# A nanobody against a Myxococcales carrier domain

The surface covered by the binder was one face of a helix near the N-terminus of a carrier domain-containing protein from a Myxococcales bacterium, together with the loop-rich stretch that follows. It mixed long charged side chains with leucines and alanines. All structures and binding outcomes here were predicted by computer, not measured.

Target sequence: MNHTAEHIERLLLKEIADVCPELSASELRVDASLTADLGLDSLCLTSLFSMIKREIGAIELSSWFIRASNSGIDTIASLAEHLACAAQRRAA

Starting nanobody (VHH): EVQLVESGGGLVQPGGSLRLSCAASGRTISDYDMGWFRQAPGKGRELVASILSVKGVTYYPDSVEGRFTISRDNAKRMVYLQMNSLRAEDTAVYYCAADKRHLHSDTVDYWGQGTQVTVSS

Co-folded model of the target and the binder:
Amino acid sequence: MNHTAEHIERLLLKEIADVCPELSASELRVDASLTADLGLDSLCLTSLFSMIKREIGAIELSSWFIRASNSGIDTIASLAEHLACAAQRRAA
Amino acid sequence: EVQLVESGGGLVQPGGSLRLSCAASGRTISDYDMGWFRQAPGKGRELVASILSVKGVTYYPDSVEGRFTISRDNAKRMVYLQMNSLRAEDTAVYYCAADKRHLHSDTVDYWGQGTQVTVSS
Repeated sequence: MNHTAEHIERLLLKEIADVCPELSASELRVDASLTADLGLDSLCLTSLFSMIKREIGAIELSSWFIRASNSGIDTIASLAEHLACAAQRRAA
Repeated sequence: EVQLVESGGGLVQPGGSLRLSCAASGRTISDYDMGWFRQAPGKGRELVASILSVKGVTYYPDSVEGRFTISRDNAKRMVYLQMNSLRAEDTAVYYCAADKRHLHSDTVDYWGQGTQVTVSS
């Protein structure tokens, strides 16, 4: 299965909507920061990263998350782009 | 089992509007993610709108963002696609889709038969 960034964005939106009952549909935008805008706690993040491992693959996320959250670019769209690029390298 | 039937396609001028409908029969669709895909001649099917069962979260690719709106009415078992500001490149067969996972064209659970939309002067 080919994982485009757009497809991964939909996977991420669905998982966040499922595991974070406090968030409304209007808050769930691809340009929303996981920490600054959505405020995902450690339980939500653990569930999200577990889904990524199940559906996309074992991709290193800790270093990406630290850099992205420190720079304020830890958005759903940015994560989806990272995952799409990383999934292509593993398939090759 | 779910059967999906699209309607509302037709010929429209550039800048015009159409509203597509998707009627579902069989079991209820309330726990399905619903989507609209389109296929132009010689191309694959591409997603143009989706609406999740959870919270009604919608998604649109950039090519239609701001012009297309998906909605659902679970009680009537209907899904709609409002298409505004139509362009020649929107010409395609439009398919309704239902899926419990993530609306990937390779793994969609149910497809409709499609309705033709033609945007031409």

Numbering runs sequentially along each chain, without an antibody scheme. Edits always refer to the binder, and target residues are marked as such.

## Step 1: D33Y/V57W/Y59R/R101A

In CDR1, D33 formed a salt bridge with target K14. In CDR2, V57 rested on target A25 and L28, while Y59 lay against target E9 and R10, hydrogen bonding to E9. CDR3's R101 grazed target K14.

According to the structural model, these edits greatly decreased binding. No reliable pose emerged. Losing the salt bridge and placing arginine beside target R10 were both plausible causes.

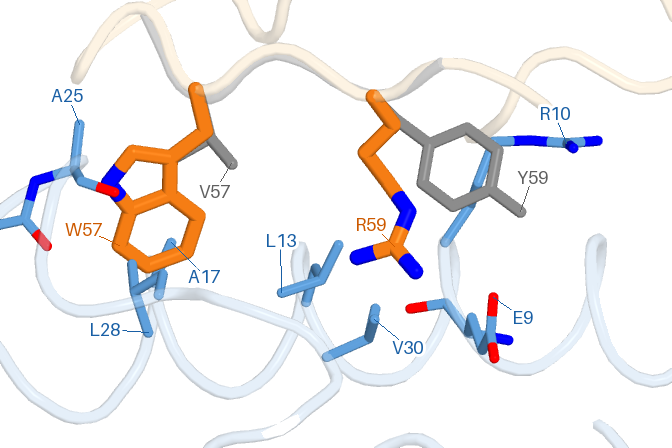
V57W and Y59R overlaid on the earlier pose near target E9, R10, A25 and L28, with old side chains gray, new ones orange and target residues blue. In every panel, a dashed line is a polar contact in that particular model; the text follows the consensus of the predictions, so the two can differ.

## Step 2: S50Y/L52V/K55L/L103S

In CDR2, S50 brushed target R10, L52 leaned on target K14, and K55 touched target A17 and L23, hydrogen bonding to the A17 backbone. The backbone of CDR3's L103 bonded to target R10.

The set was a large downgrade to predicted binding. The complex could not be placed confidently, though leucine at 55 necessarily gave up lysine's hydrogen-bonding amine.

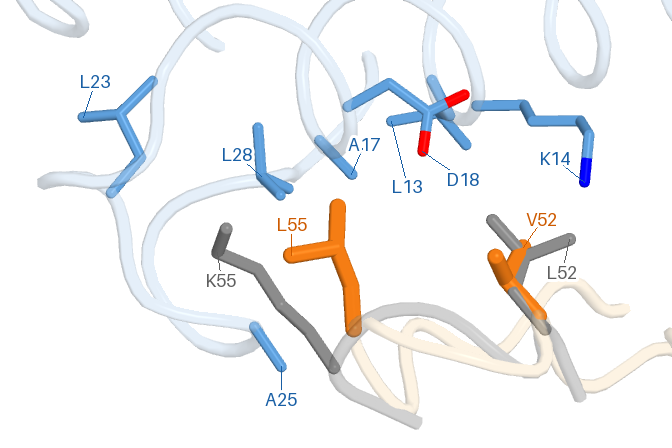
K55L and L52V overlaid on the earlier pose near target K14, A17 and L23.

## Step 3: T28S/K55G/H104S/T107N

CDR1's T28 had no lasting contact, and K55 held target A17 and L23. In CDR3, H104 met target M1, H7 and the N2 backbone, while T107 skimmed target M1.

Applied to the best design so far, the edits strongly disfavored modelled binding. The pose was uncertain. Removing the entire K55 side chain was one suspect among the changes.

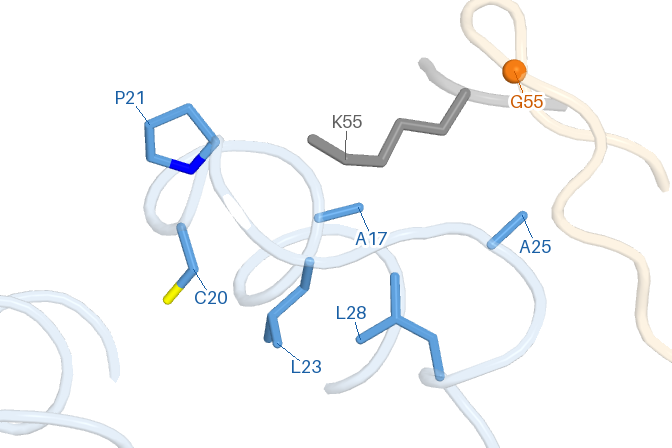
K55G overlaid on the earlier pose near target A17, C20, P21 and L23.

## Step 4: K55I/Y59R/H102L/H104T

K55 bonded to target A17 and Y59 to target E9. CDR3's H102 rested on target L11, and H104 on the target's N-terminal residues.

The model predicted a steep decrease in binding and offered no dependable pose. Several hydrogen-bonding side chains had changed together, so blame could not be assigned.

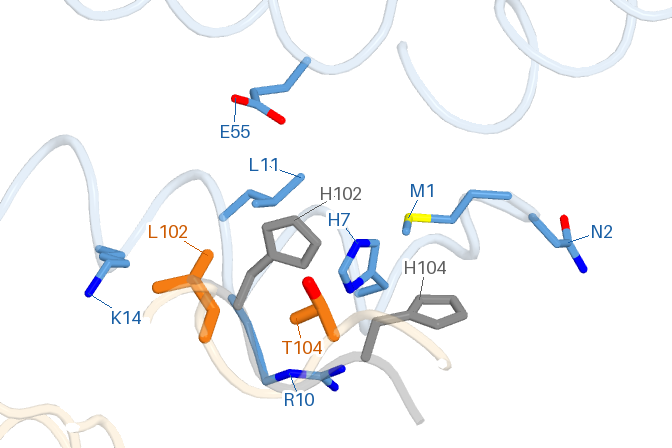
H102L and H104T overlaid on the earlier pose near target M1, N2, H7 and L11.

## Step 5: Y59W

Y59 lay against target E9 and R10 and hydrogen bonded to E9.

This edit was an upgrade to predicted binding and was carried forward. W59 retained the bond to target E9 and packed against target E6, R10 and L13, while K55 added a bond to the target's C20 backbone. The indole probably suited this site by covering more of the helix while still offering a hydrogen-bond donor.

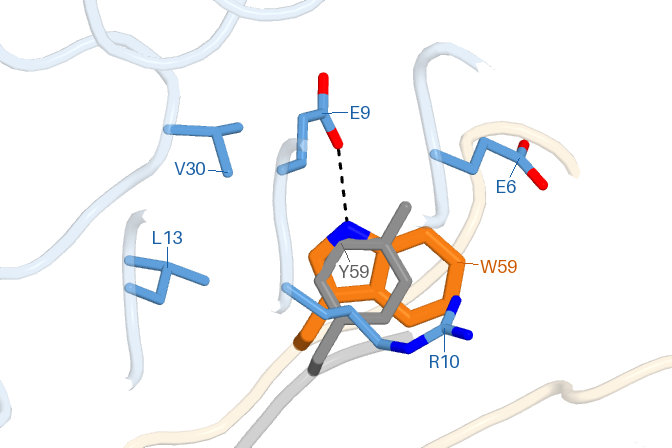
Y59W beside target E6, E9, R10, L13 and V30.

## Step 6: D33N/V54A/G56A/V57I

D33 paired with target K14. In CDR2, V54 touched target A17, G56 grazed target A25, and V57 nestled against target L13, A25 and L28.

Made in the new best design, these edits heavily disfavored computed binding. No trustworthy pose remained. Although each looked conservative, asparagine removed the charge that complemented target K14, which may have mattered.

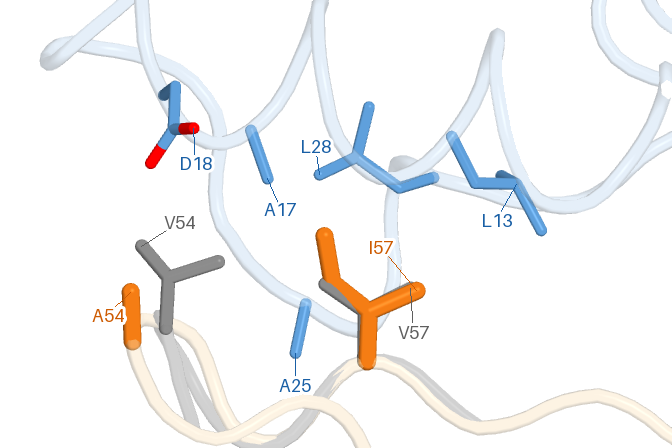
V57I and V54A overlaid on the earlier pose near target L13, A17, A25 and L28.

## Step 7: K55L/V57I/H102T/D106P

K55 bonded to the backbone of target A17, C20 and L23, and V57 occupied the neighboring hydrophobic patch. H102 touched target H7 and L11, its backbone bonding to target R10. CDR3's D106 hardly reached target N2.

According to the model, binding fell sharply. The pose was unresolved, but loss of K55's hydrogen bonds and proline's constraint on CDR3 were possible reasons.

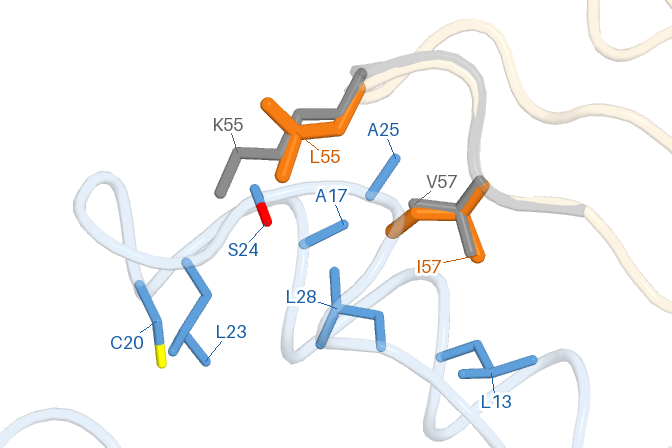
K55L and V57I overlaid on the earlier pose near target L13, A17, C20, L23 and L28.

## Step 8: S53G/V54P/H102Y/H104M

CDR2's S53 had no stable contact, and V54 touched target A17. H102 met target H7, R10 and L11, while H104 lay against target N2 and H7, bonding to N2.

The combination counted as an upgrade in predicted binding, and all four edits were kept. Y102 retained the backbone bond to target R10, covered target R10, L11 and K14, and bonded to target E15. M104 rested on target H7, G53 brushed target K14, and P54 made no persistent contact. D33 added packing on target K14 and L52 on target R10, while K55 exchanged its bond to target C20 for one to P21. Fuller coverage of the helix or a reshaped CDR2 turn could have explained the gain.

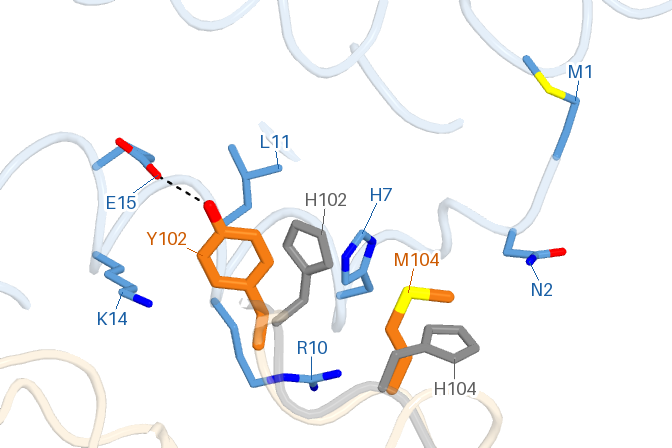
H102Y and H104M beside target H7, R10, L11, K14 and E15.

## Step 9: G56L

G56 made only glancing contact with target A25.

Applied to the best design so far, the edit disfavored predicted binding. Leucine touched target A25 no more than glycine had, and K55 lost its packing there, though it regained the bond to target C20. The turn may have needed glycine's backbone freedom.

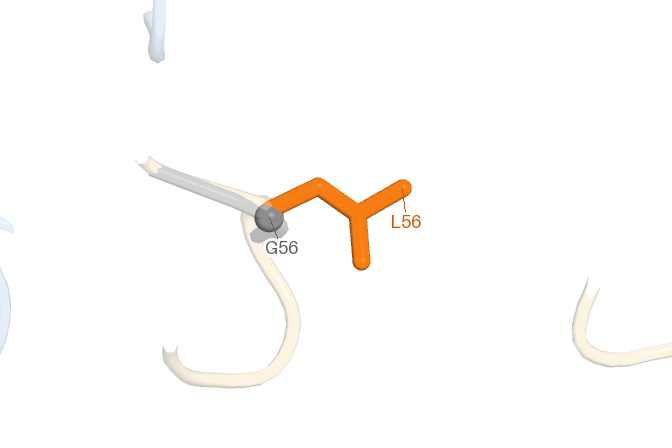
G56L, with no target residue close enough to be drawn.

## Step 10: D33S/L52I/R101H/M104I

D33 paired with target K14, L52 covered target R10 and K14, R101 grazed target H7, and M104 rested on it.

The structural model indicated decreased binding. S33 lost hold of target K14, and Y102 lost its contacts with target K14 and E15. I52 added target L13, I104 stayed on target H7, and H101 brushed target K14. The weakened grip on that lysine probably outweighed the added packing.

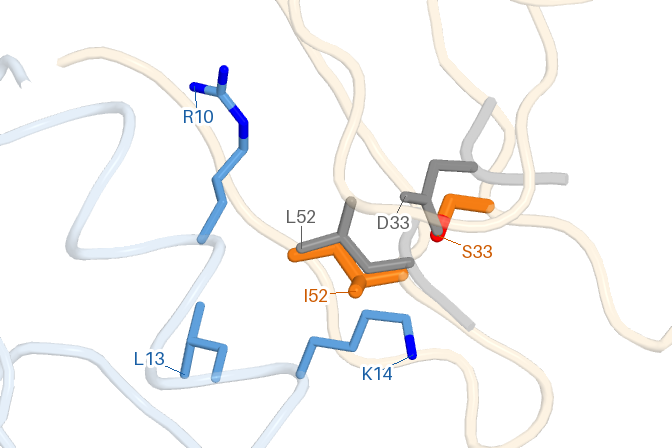
L52I and D33S beside target R10, L13 and K14.

## Step 11: D33H/K55E/V57T/Y102G

D33 and Y102 both engaged target K14. K55 bonded to the backbone of target A17, P21 and L23, and V57 covered target L13, A25 and L28.

This was a major downgrade in modelled binding, with no credible pose. Every edit altered a contact residue, and glutamate at 55 would be a poor partner for backbone carbonyl oxygens.

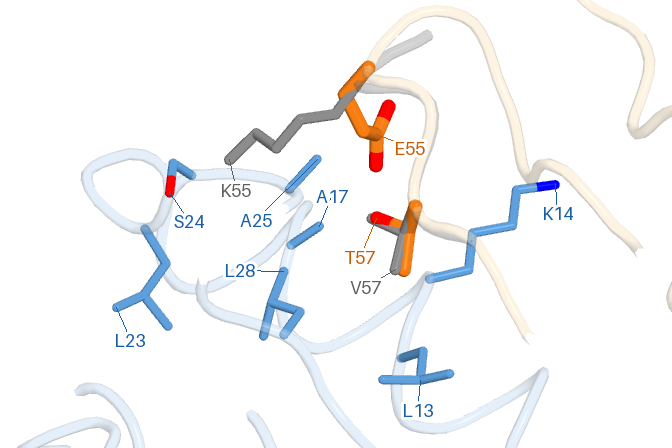
K55E and V57T overlaid on the earlier pose near target L13, A17, L23, A25 and L28.

## Step 12: S50L/Y102H/L103V/D106G

S50 skimmed target R10, to which the backbones of Y102 and L103 both bonded. Y102 also reached target L11, K14 and E15, while D106 had no regular contact.

Together the edits strongly disfavored predicted binding. L50 pressed on target R10, and L52 lost its contact there. H102 disengaged, V103 took over packing on target R10, L11 and K14, and M104 left target H7. CDR3 appeared to have shifted, though the responsible edit was unclear.

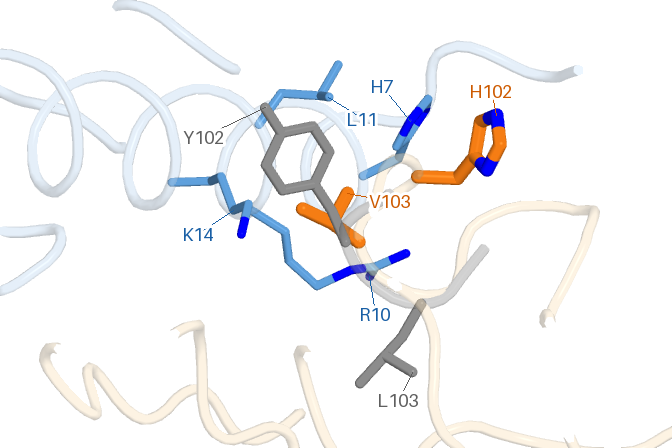
Y102H and L103V near target H7, R10, L11 and K14, with the old binder overlaid on the new pose.

## Step 13: S50D

S50 sat at the edge of contact with target R10.

According to the model, this single edit greatly decreased binding. D50 did form a salt bridge with target R10, but Y102 lost its backbone bond to that arginine and L52 lost its packing on target K14. The new charge pair probably drew the arginine out of a more useful arrangement.

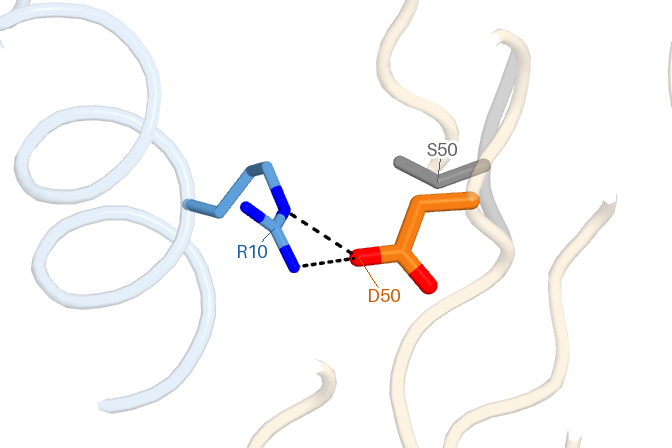
S50D beside target R10.

## Step 14: L52K/G53R/V57I/Y102H

L52 and Y102 both lay against target R10 and K14, G53 grazed target K14, and V57 touched target L13, A25 and L28.

The result was a severe downgrade in computed binding, without a reliable pose. Adding positive charges near target R10 and K14 may have caused repulsion.

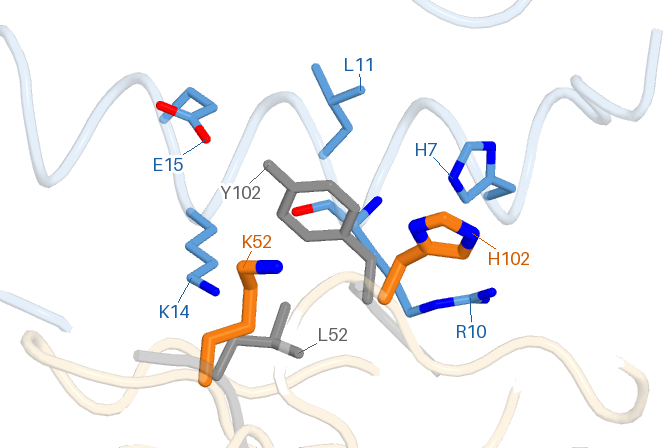
Y102H and L52K overlaid on the earlier pose near target R10, L11, K14 and E15.

## Step 15: Y102V/M104S

Y102 covered target R10, L11 and K14 and hydrogen bonded to target R10 and E15. M104 rested on target H7.

Applied to the best design so far, the pair favored predicted binding and was carried forward. V102 preserved the packing and the backbone bond to target R10, so the lost bond to target E15 seemed dispensable. S104 hydrogen bonded to target H7, and K55 regained its bond to target C20. Smaller side chains may have seated CDR3 more comfortably, but neither edit was tested alone.

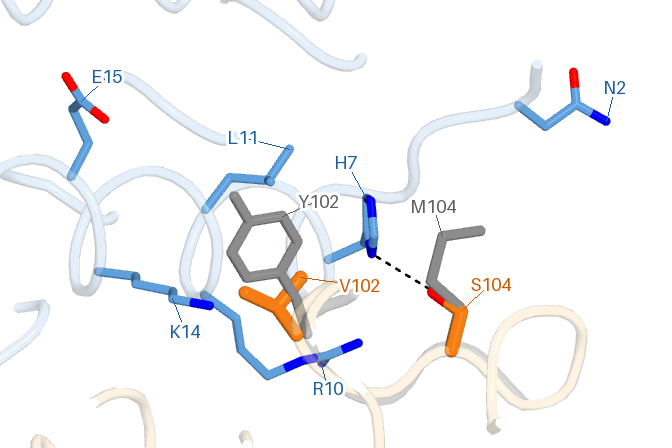
Y102V and M104S beside target H7, R10, L11, K14 and E15.

## Step 16: K55W/V102L

K55 bonded to the backbone of target A17, C20 and L23 and touched target A25. V102 covered target R10, L11 and K14.

The model predicted decreased binding. W55 lay against target K14, A17 and D18 but made none of lysine's hydrogen bonds. L102 kept valine's contacts and added target H7, so the missing bonds at 55 were the likelier cause.

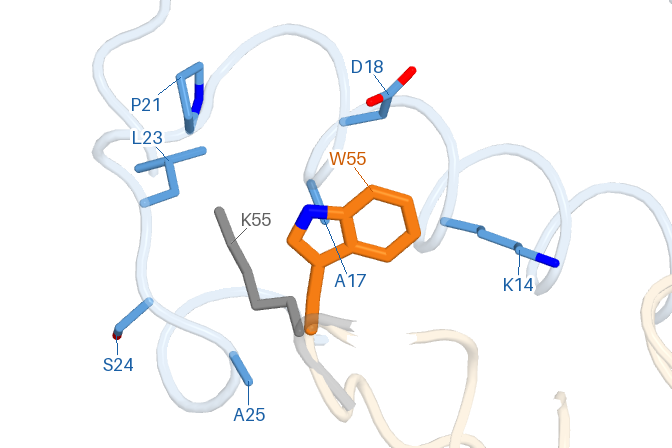
K55W beside target K14, A17, D18 and L23.

## Step 17: S50Y

S50 again only brushed target R10.

The edit was a large downgrade to predicted binding. Y50 packed against target R10, while L52 lost its packing and V102 its backbone bond there. As with leucine and aspartate, a larger residue at 50 seemed to disturb the arginine's other partners.

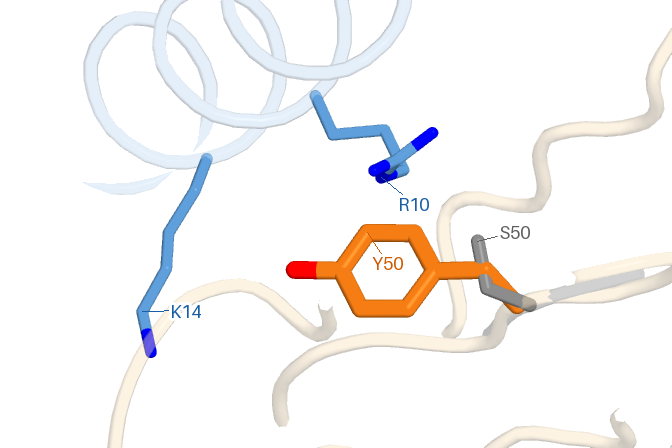
S50Y beside target R10 and K14.

## Step 18: S50D/K55L/V102E/S104Y

S50 grazed target R10, K55 bonded to the target backbone from A17 to L23, V102 covered target R10, L11 and K14, and S104 bonded to target H7.

Applied together, the edits strongly disfavored modelled binding and left no convincing pose. S50D had been damaging alone in step 13 and may have been sufficient here.

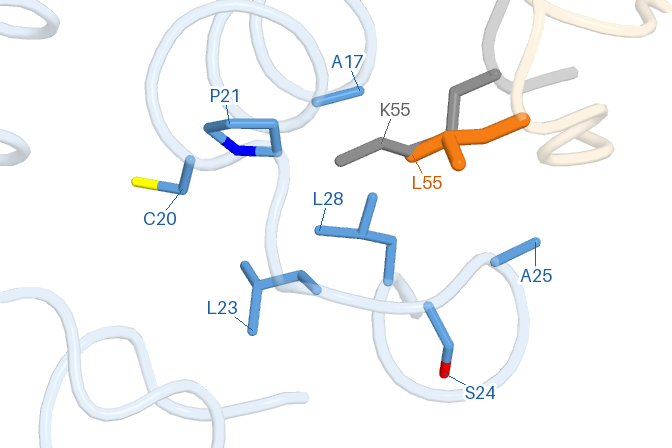
K55L overlaid on the earlier pose near target A17, C20, P21 and L23.

## The overall best design

The best design came from step 15 and differed from the start by S53G/V54P/Y59W/H102V/H104S. Its predicted binding was far better than the start's, with a confidently modelled interface.

Final nanobody: EVQLVESGGGLVQPGGSLRLSCAASGRTISDYDMGWFRQAPGKGRELVASILGPKGVTWYPDSVEGRFTISRDNAKRMVYLQMNSLRAEDTAVYYCAADKRVLSSDTVDYWGQGTQVTVSS

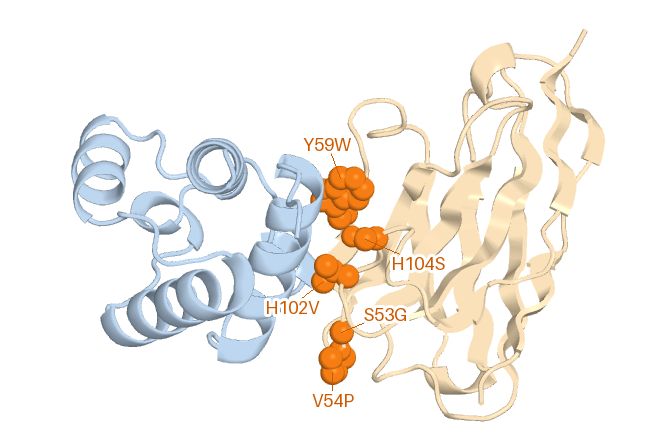
The final complex, with the target pale blue, the binder pale orange and side chains that differ from the start as orange spheres.

## What this target wants from a binder

The predictions favored enclosing target R10 and K14. Binder L47 in the framework packed on R10, and L52 and V102 on both. The backbones of binder residues 102 and 103 bonded to R10, while acidic D33 and the K100 backbone held K14.

In CDR2, they favored tryptophan at 59 over target E6, E9, R10 and L13, the only improvement traced to a single edit. The best designs also kept valine at 57 against target L13, A25 and L28, and lysine at 55 bonding to exposed target backbone, although neither was varied alone. In CDR3, a compact hydrophobic residue at 102 worked well alongside serine at 104, facing target H7.

The predictions argued against enlarging S50, even to gain a salt bridge, and against adding bulk at G56. Less directly, they discouraged removing the charge of D33 or K55 and placing positive residues near target R10 and K14.